# Fitting a minibinder to a STAS domain

A tryptophan on one of its helices is the landmark of this site on a STAS domain-containing protein. Beside it lie small alanines and a serine, followed by a tyrosine and a stretch of loop.

The target sequence: MRHRPMASNDQLQRNGDTLAVSGVLDRAAVTDLWPRALAQLAGARTLDLSGVQRLDSAGVAMLAELAARLRSNGNGTVVGKASGLDELCAAYRLSPSLDFQA

The starting minibinder, 77 residues long: DEIKRLAKEIEKLEKKIKKAIKKMKDKELKKEGKKHVKEVEGLFDDVLKNRNPQTAPELQIIILEAKLYLNFPRNTQ

Modelled complex:
Amino acid sequence: MRHRPMASNDQLQRNGDTLAVSGVLDRAAVTDLWPRALAQLAGARTLDLSGVQRLDSAGVAMLAELAARLRSNGNGTVVGKASGLDELCAAYRLSPSLDFQA
Amino acid sequence: DEIKRLAKEIEKLEKKIKKAIKKMKDKELKKEGKKHVKEVEGLFDDVLKNRNPQTAPELQIIILEAKLYLNFPRNTQ
Repeated sequence: MRHRPMASNDQLQRNGDTLAVSGVLDRAAVTDLWPRALAQLAGARTLDLSGVQRLDSAGVAMLAELAARLRSNGNGTVVGKASGLDELCAAYRLSPSLDFQA
Repeated sequence: DEIKRLAKEIEKLEKKIKKAIKKMKDKELKKEGKKHVKEVEGLFDDVLKNRNPQTAPELQIIILEAKLYLNFPRNTQ
């Protein structure tokens, strides 16, 4: 089993209506981020991905769920471009706003 | 207790994915679906070996990944 990286407060920031995610989003990182992201999601309207440097399927899974919860609160918005996200979206048929396409 | 409950949810999702794969007629989609089931089984096996520490957030992320895989080859709902 790999070392479990400690996700810092830097990987998740709430700035007003915006929840910003950054850094490497592998399963170890998102496991740490997930409960913190849920705690900060209330009232957020924007998910900002511009700081994400790398992610895998676990990262995409978390981000897609966060985006879905934002949409359920109203017109949630996904902004920024994460490195590697376009390839994963194509594989799982997700739109750039992380919504499942038919 | 929480770990066991989440592991049971993962098992149910695995069964749903396997059932969806059996209904597929496209040979290439079926092969890809089996690949996803193997990936979920691998994540699940770490829990079932019961010597690797797993936390509720880890299992919750695994569940989200399984749901992502369920939507990949064909939306069955």

The binder lays its third helix across the site, with Gln60, Ile61 and Leu64 against the target's Trp34, and Leu68 against the target's Tyr92 and Phe100. Each step mutates the current lead, the best design so far. All structures and binding changes here are computed, and none has been checked by measurement.

## Around Trp34 and Ser57

Pro53Lys/Ile61Phe is predicted to lose affinity relative to the starting design. The binder's Pro53 sits in a loop with no steady target contact, while Ile61 nestles against the target's Arg27, Val30 and Trp34. The variant has no reliable modelled placement. A rigid ring may be too bulky at 61, though losing the proline could also matter.

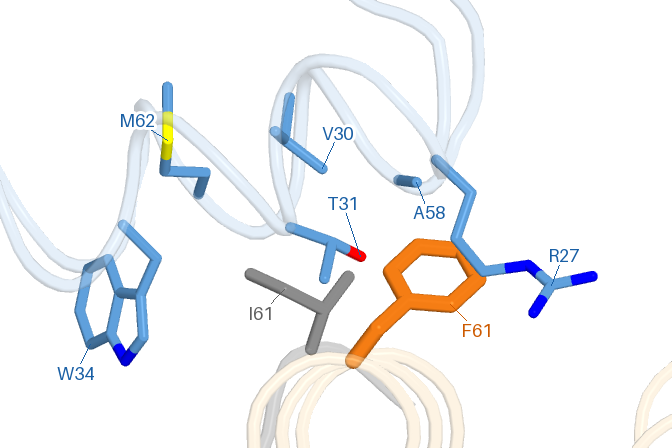
Ile61Phe laid onto the earlier pose near target Arg27, Val30 and Trp34, with the old side chain gray, the new one orange and target residues blue. Throughout, dashed lines are the polar contacts of just the one model drawn; the description keeps to bonds found in a majority of the models.

With Glu65Met/Tyr69Leu, predicted affinity increases. The binder's Glu65 and Tyr69 both hydrogen-bonded to the target's Ser57, and Glu65 also bonded to the backbone of Ala58. Now Met65 rests on Ala58, Leu69 only grazes the target's Tyr92, and the binder's Leu68 and Phe72 gain contacts with Leu94 and Arg93, respectively. Burying methionine may cost less than burying a charge, although the two mutations share the credit. This pair becomes the current lead.

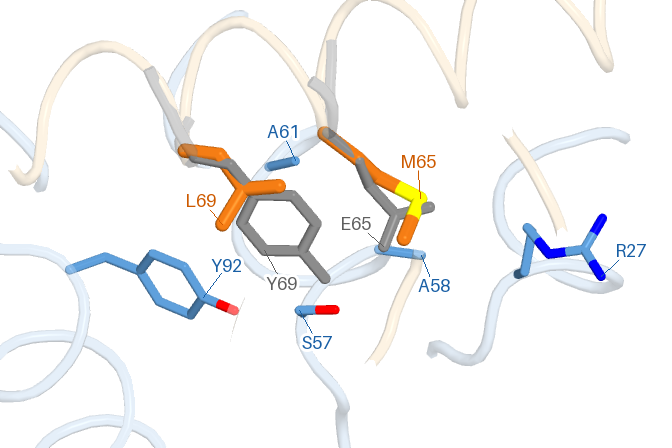
Glu65Met/Tyr69Leu beside target Ser57, Ala58 and Tyr92.

Leu64Phe makes a better binder in the model, and it is carried forward. The ring touches the same target residues as the leucine did: Trp34, Ala61 and Glu65. Nearby, the binder's Ile61 trades Trp34 for Met62. A broad aromatic face probably covers the surface beside the tryptophan more fully.

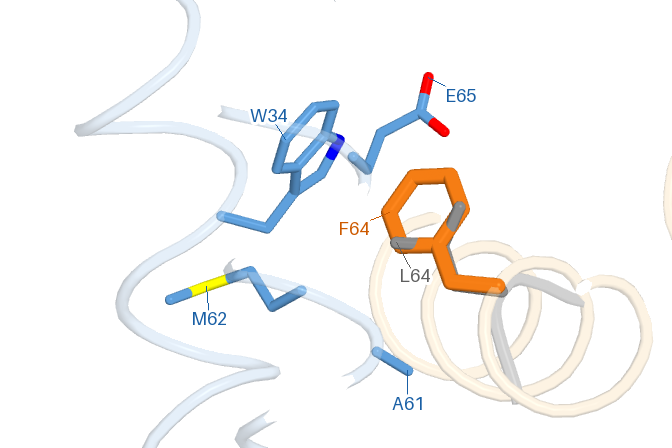
Leu64Phe with target Trp34, Ala61, Met62 and Glu65.

Gln54Lys leaves the predicted hold about where it was. Neither side chain at this binder loop position makes steady contact with the target, so the new charge has no evident partner. The current lead stays.

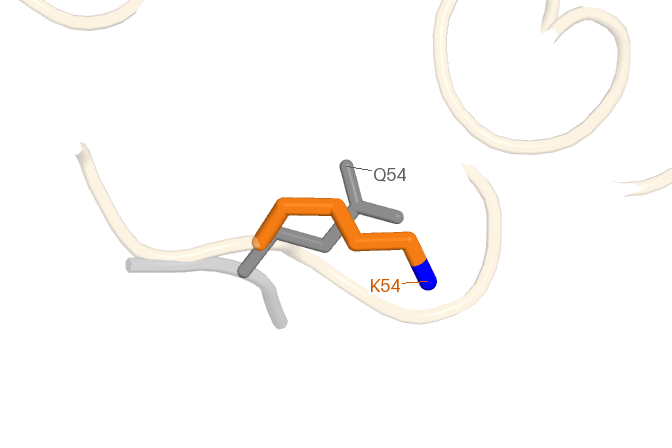
Gln54Lys, with no target residue close enough to draw.

## The patch between Tyr92 and Phe100

For Gln60Ile/Leu68Tyr, predicted affinity falls steeply. The binder's Gln60 hydrogen-bonded to the target's Trp34, and Leu68 sat among Ala61, Tyr92, Leu94 and Phe100. The variant cannot be placed with confidence. Isoleucine cannot make that hydrogen bond, and tyrosine brings a hydroxyl to a greasy patch, so either could be responsible.

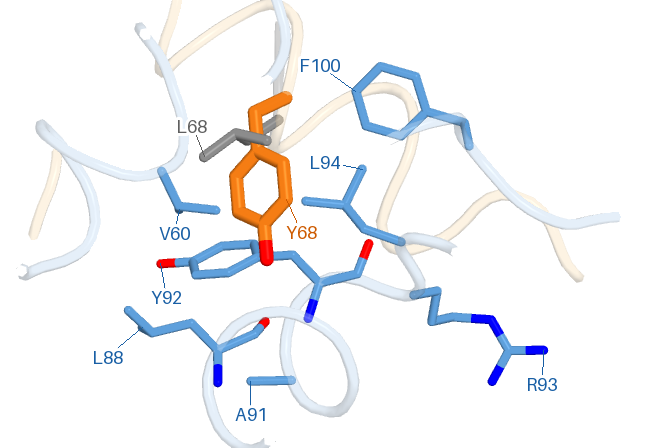
Leu68Tyr laid onto the earlier pose near target Tyr92, Leu94 and Phe100.

His36Met/Leu68Tyr brings a large drop in computed binding. His36, on the binder's second helix, leaned on the target's Tyr92, whereas methionine finds no steady contact. Tyr68 keeps Ala61, Leu94 and Phe100 but leaves Tyr92, touching the target's Ala64 and hydrogen-bonding to its Glu65. Losing both contacts with Tyr92 may be the cost.

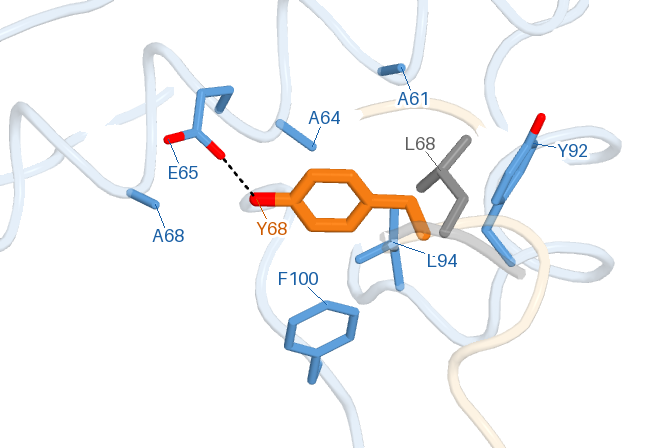
Leu68Tyr with target Ala61, Ala64, Glu65, Leu94 and Phe100.

## The second helix and the rim

His36Glu is a large predicted loss against the current lead. The glutamate leaves the target's Tyr92 and hydrogen-bonds to Ser57, while the salt bridge between binder Lys67 and target Glu65 disappears. The new bond apparently cannot pay for those losses and for bringing a charge to the interface.

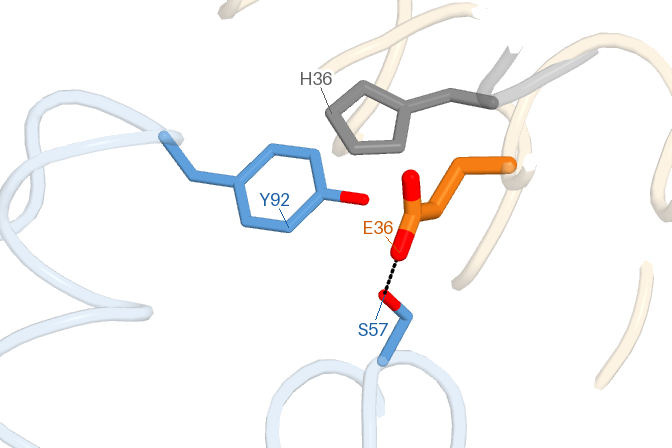
His36Glu near target Ser57 and Tyr92, with the old binder laid onto the new pose.

After His36Leu/Pro57Leu, predicted affinity decreases sharply. Leu36 has no steady contact in place of the histidine's with Tyr92. Early in the binder's third helix, Pro57 touched the target's Thr31 and Pro35, and leucine keeps only Pro35. The binder's Glu39 gains a salt bridge to Arg27, but Leu43, Glu58 and Ile61 each lose a contact, suggesting that this end sits less snugly.

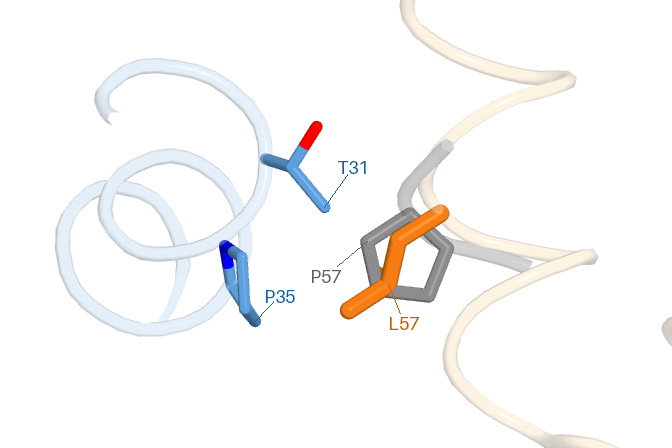
Pro57Leu beside target Thr31 and Pro35.

## The middle of the third helix

The Phe64Lys variant is a far worse binder in the model, with no dependable pose. The binder's Phe64 lay against the target's Trp34, Ala61 and Glu65. Lysine might seem a natural partner for that glutamate, but the position probably needs a broad nonpolar surface more than a charge.

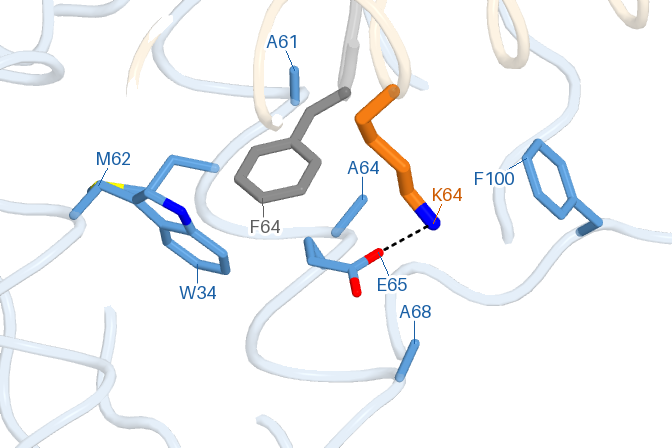
Phe64Lys near target Trp34, Ala61 and Glu65.

With Leu68Trp/Asn75Gln, the computed hold is neither clearly tighter nor looser, and the current lead stays. Trp68 retains the leucine's partners and also reaches the target's Ser57 and Val60. Gln75 touches Leu94, giving up the asparagine's contacts with Arg93 and Ala102 and its hydrogen bond to the Gln101 backbone. The binder's Gln60 also loses its bond to Trp34. There seems to be room for a large ring at 68, though gains and losses may be cancelling.

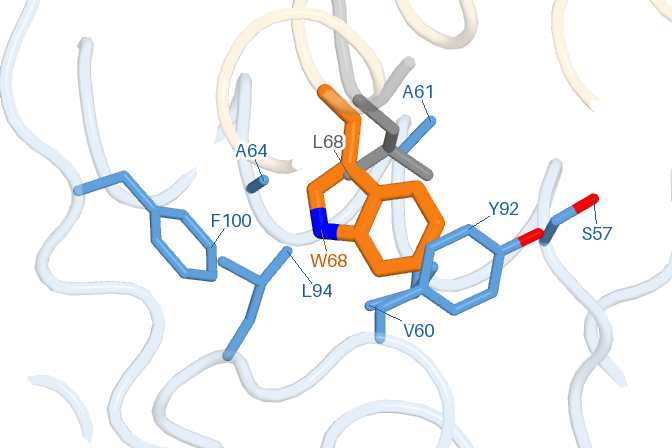
Leu68Trp among target Ser57, Val60, Ala61, Tyr92, Leu94 and Phe100.

For Leu68Ser, predicted affinity falls a long way, and no convincing pose emerges. Small, polar serine presumably leaves bare the target patch of Ala61, Tyr92, Leu94 and Phe100 that leucine covered. Made alone, this mutation shows how much the model depends on binder position 68.

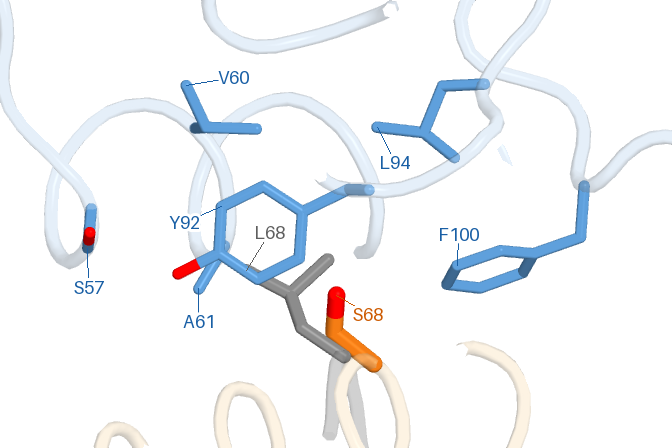
Leu68Ser near target Ala61, Tyr92, Leu94 and Phe100.

Met65Val greatly weakens computed binding. The binder's methionine lay on the target's Ala58, whereas valine only brushes Ser57, Ala58 and Ala61. The binder's Ile61 also loses Thr31 and Met62. Valine is probably too short here, and its branching suits a helix less well.

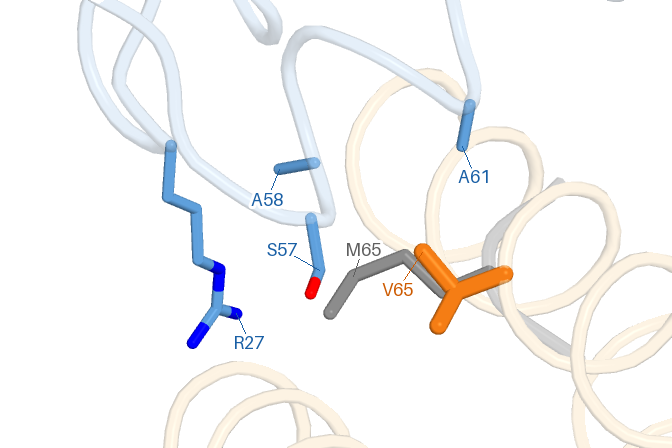
Met65Val near target Ser57, Ala58 and Ala61.

Met65Tyr is a large predicted loss. The ring leaves the target's Ala58 to sit against Ser57 and hydrogen-bond to Tyr92, while the binder loses its Ile61 contact with Thr31 and its Asn75 contact with Ala102. Taken with valine, this suggests that the spot wants methionine's flexible reach, and that bulk is no substitute.

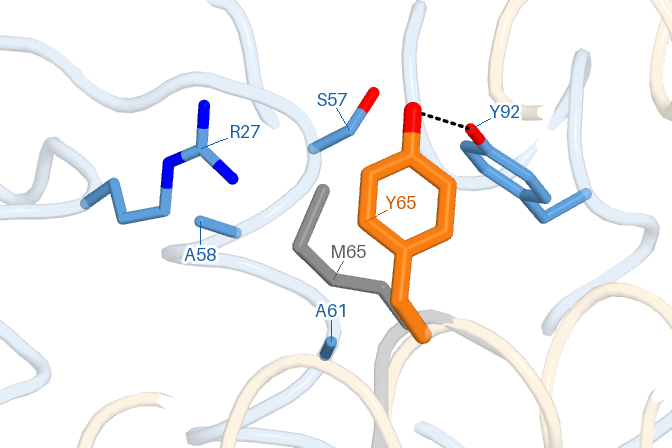
Met65Tyr with target Ser57, Ala58 and Tyr92.

Following Phe64Leu/Met65Phe, predicted affinity decreases heavily. Leu64 keeps the target's Trp34, Ala61 and Glu65 and adds Met62. Phe65, like tyrosine, abandons Ala58 for Ser57 and Tyr92, and the hydrogen bond from binder Gln60 to Trp34 is lost. Both mutations may hurt, since one undoes an earlier gain and the other again puts a ring at 65.

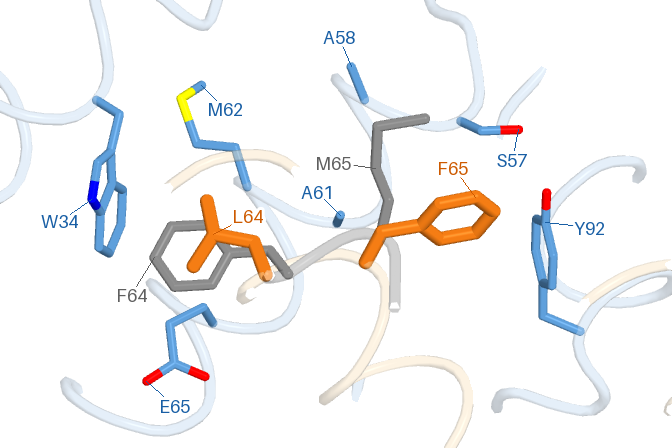
Phe64Leu/Met65Phe with target Trp34, Ser57, Ala58, Ala61 and Tyr92.

## Along Ala91, Tyr92 and the adjoining loop

Asn75Ala is modelled as a better binder and becomes the current lead. Near the end of the binder's third helix, the asparagine touched the target's Arg93 and Ala102 and hydrogen-bonded to the Gln101 backbone. Alanine keeps the Arg93 contact. Fewer contacts do not explain a gain, but alanine's strong preference for helices might.

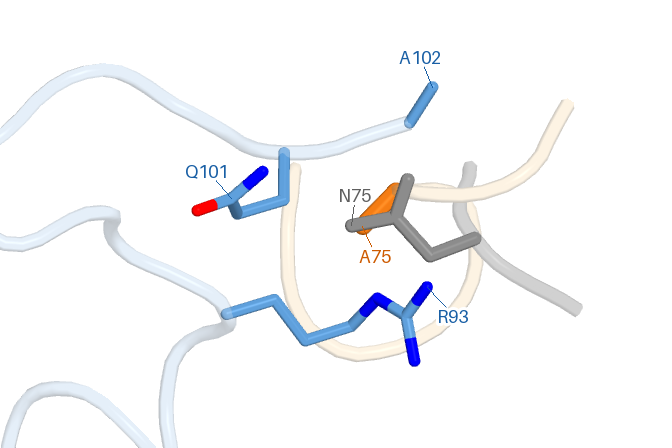
Asn75Ala beside target Arg93, Gln101 and Ala102.

Ala75Met loosens the predicted hold. The methionine loses the contact with the target's Arg93 and finds no steady replacement, although the binder's His36 gains a hydrogen bond to Tyr92. Methionine also favors helices, so alanine's small size may be part of its advantage.

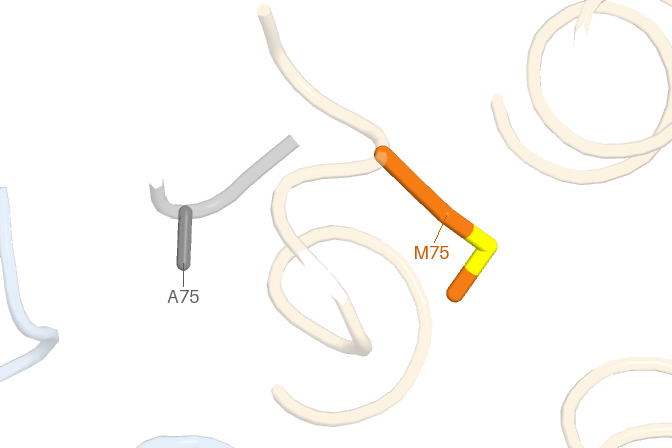
Ala75Met, with the old binder laid onto the new pose and no target residue close enough to draw.

For His36Gln/Ala56Glu, predicted affinity rises, and both mutations are kept. In the current lead, His36 only skims the target's Tyr92. Glutamine settles against that ring and hydrogen-bonds to the Ala91 backbone. Its neutral amide can donate a hydrogen bond, which the side chains of methionine, leucine and charged glutamate cannot. Binder position 56, on the third helix, has no steady contact before or after, so Gln36 is the likelier contributor, though it is not tested alone.

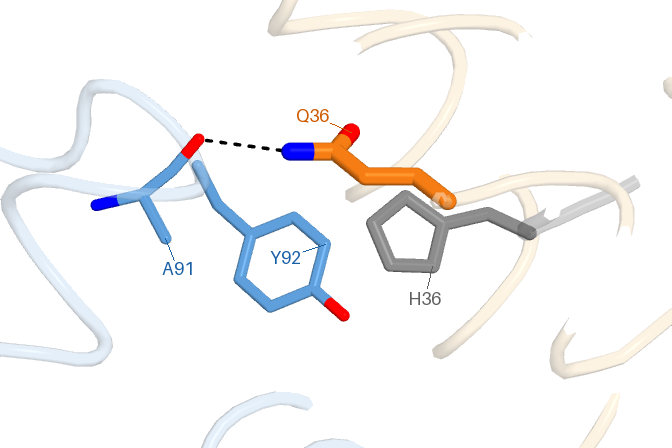
His36Gln with target Ala91 and Tyr92.

Phe64Met/Asn71Tyr produces a steep decline in computed binding. Met64 keeps the ring's partners on the target and adds Met62. The binder's Asn71 hydrogen-bonded to the backbone of the target's Tyr92, Arg93 and Ala102. Tyr71 forfeits those bonds and simply lies against Leu94 and Phe100, while binder Ala75 loses Arg93. The lost bonds are a plausible cause, but removing the ring at 64 may contribute.

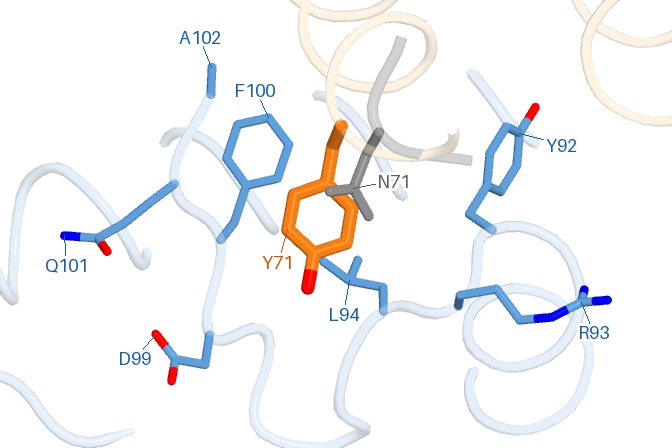
Asn71Tyr near target Tyr92, Arg93, Leu94, Phe100 and Ala102.

## What this target wants

The best design carries His36Gln/Ala56Glu/Leu64Phe/Glu65Met/Tyr69Leu/Asn75Ala. It is predicted to bind far better than the start, with a confidently modelled interface.

The final sequence: DEIKRLAKEIEKLEKKIKKAIKKMKDKELKKEGKKQVKEVEGLFDDVLKNRNPQTEPELQIIIFMAKLLLNFPRATQ

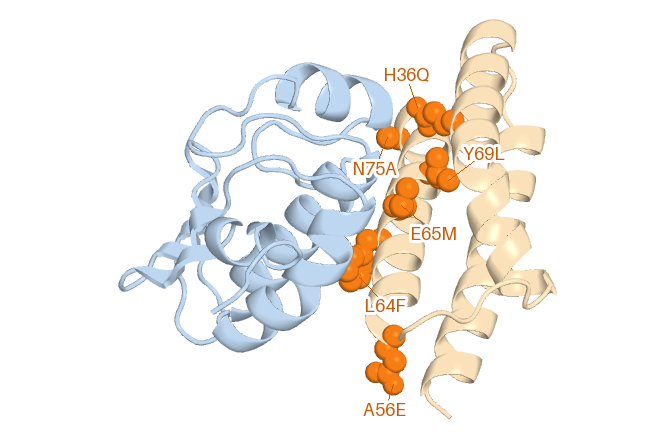
The final complex, with the target pale blue, the binder pale orange and side chains that differ from the start as orange spheres.

The predictions favor a nonpolar core on the binder's third helix. Phe64 lays an aromatic ring against the target's Trp34, with Ile61 alongside. Flexible Met65 reaches Ala58, and Leu68 covers the patch around Tyr92, Leu94 and Phe100. Tryptophan at 68 is tolerated, at least alongside Gln75.

Around that core, they favor well-placed polar groups on the binder: Gln60 bonding to Trp34, Lys67 pairing with the target's Glu65, and the neutral amides of Gln36 and Asn71 bonding to the target's backbone. These roles rest on modelled contacts and, where tested, mostly on paired mutations. At binder position 75, small alanine does best.

The predictions argue against lysine at binder position 64, valine or an aromatic ring at 65, serine at 68, glutamate at 36 and methionine at 75. Tyrosine at 68 or 71, phenylalanine at 61 and nonpolar replacements at 36, 57 or 60 are also suspect, though each appears only beside another mutation. In these models, a new hydrogen bond does not rescue a side chain that gives up well-fitted packing.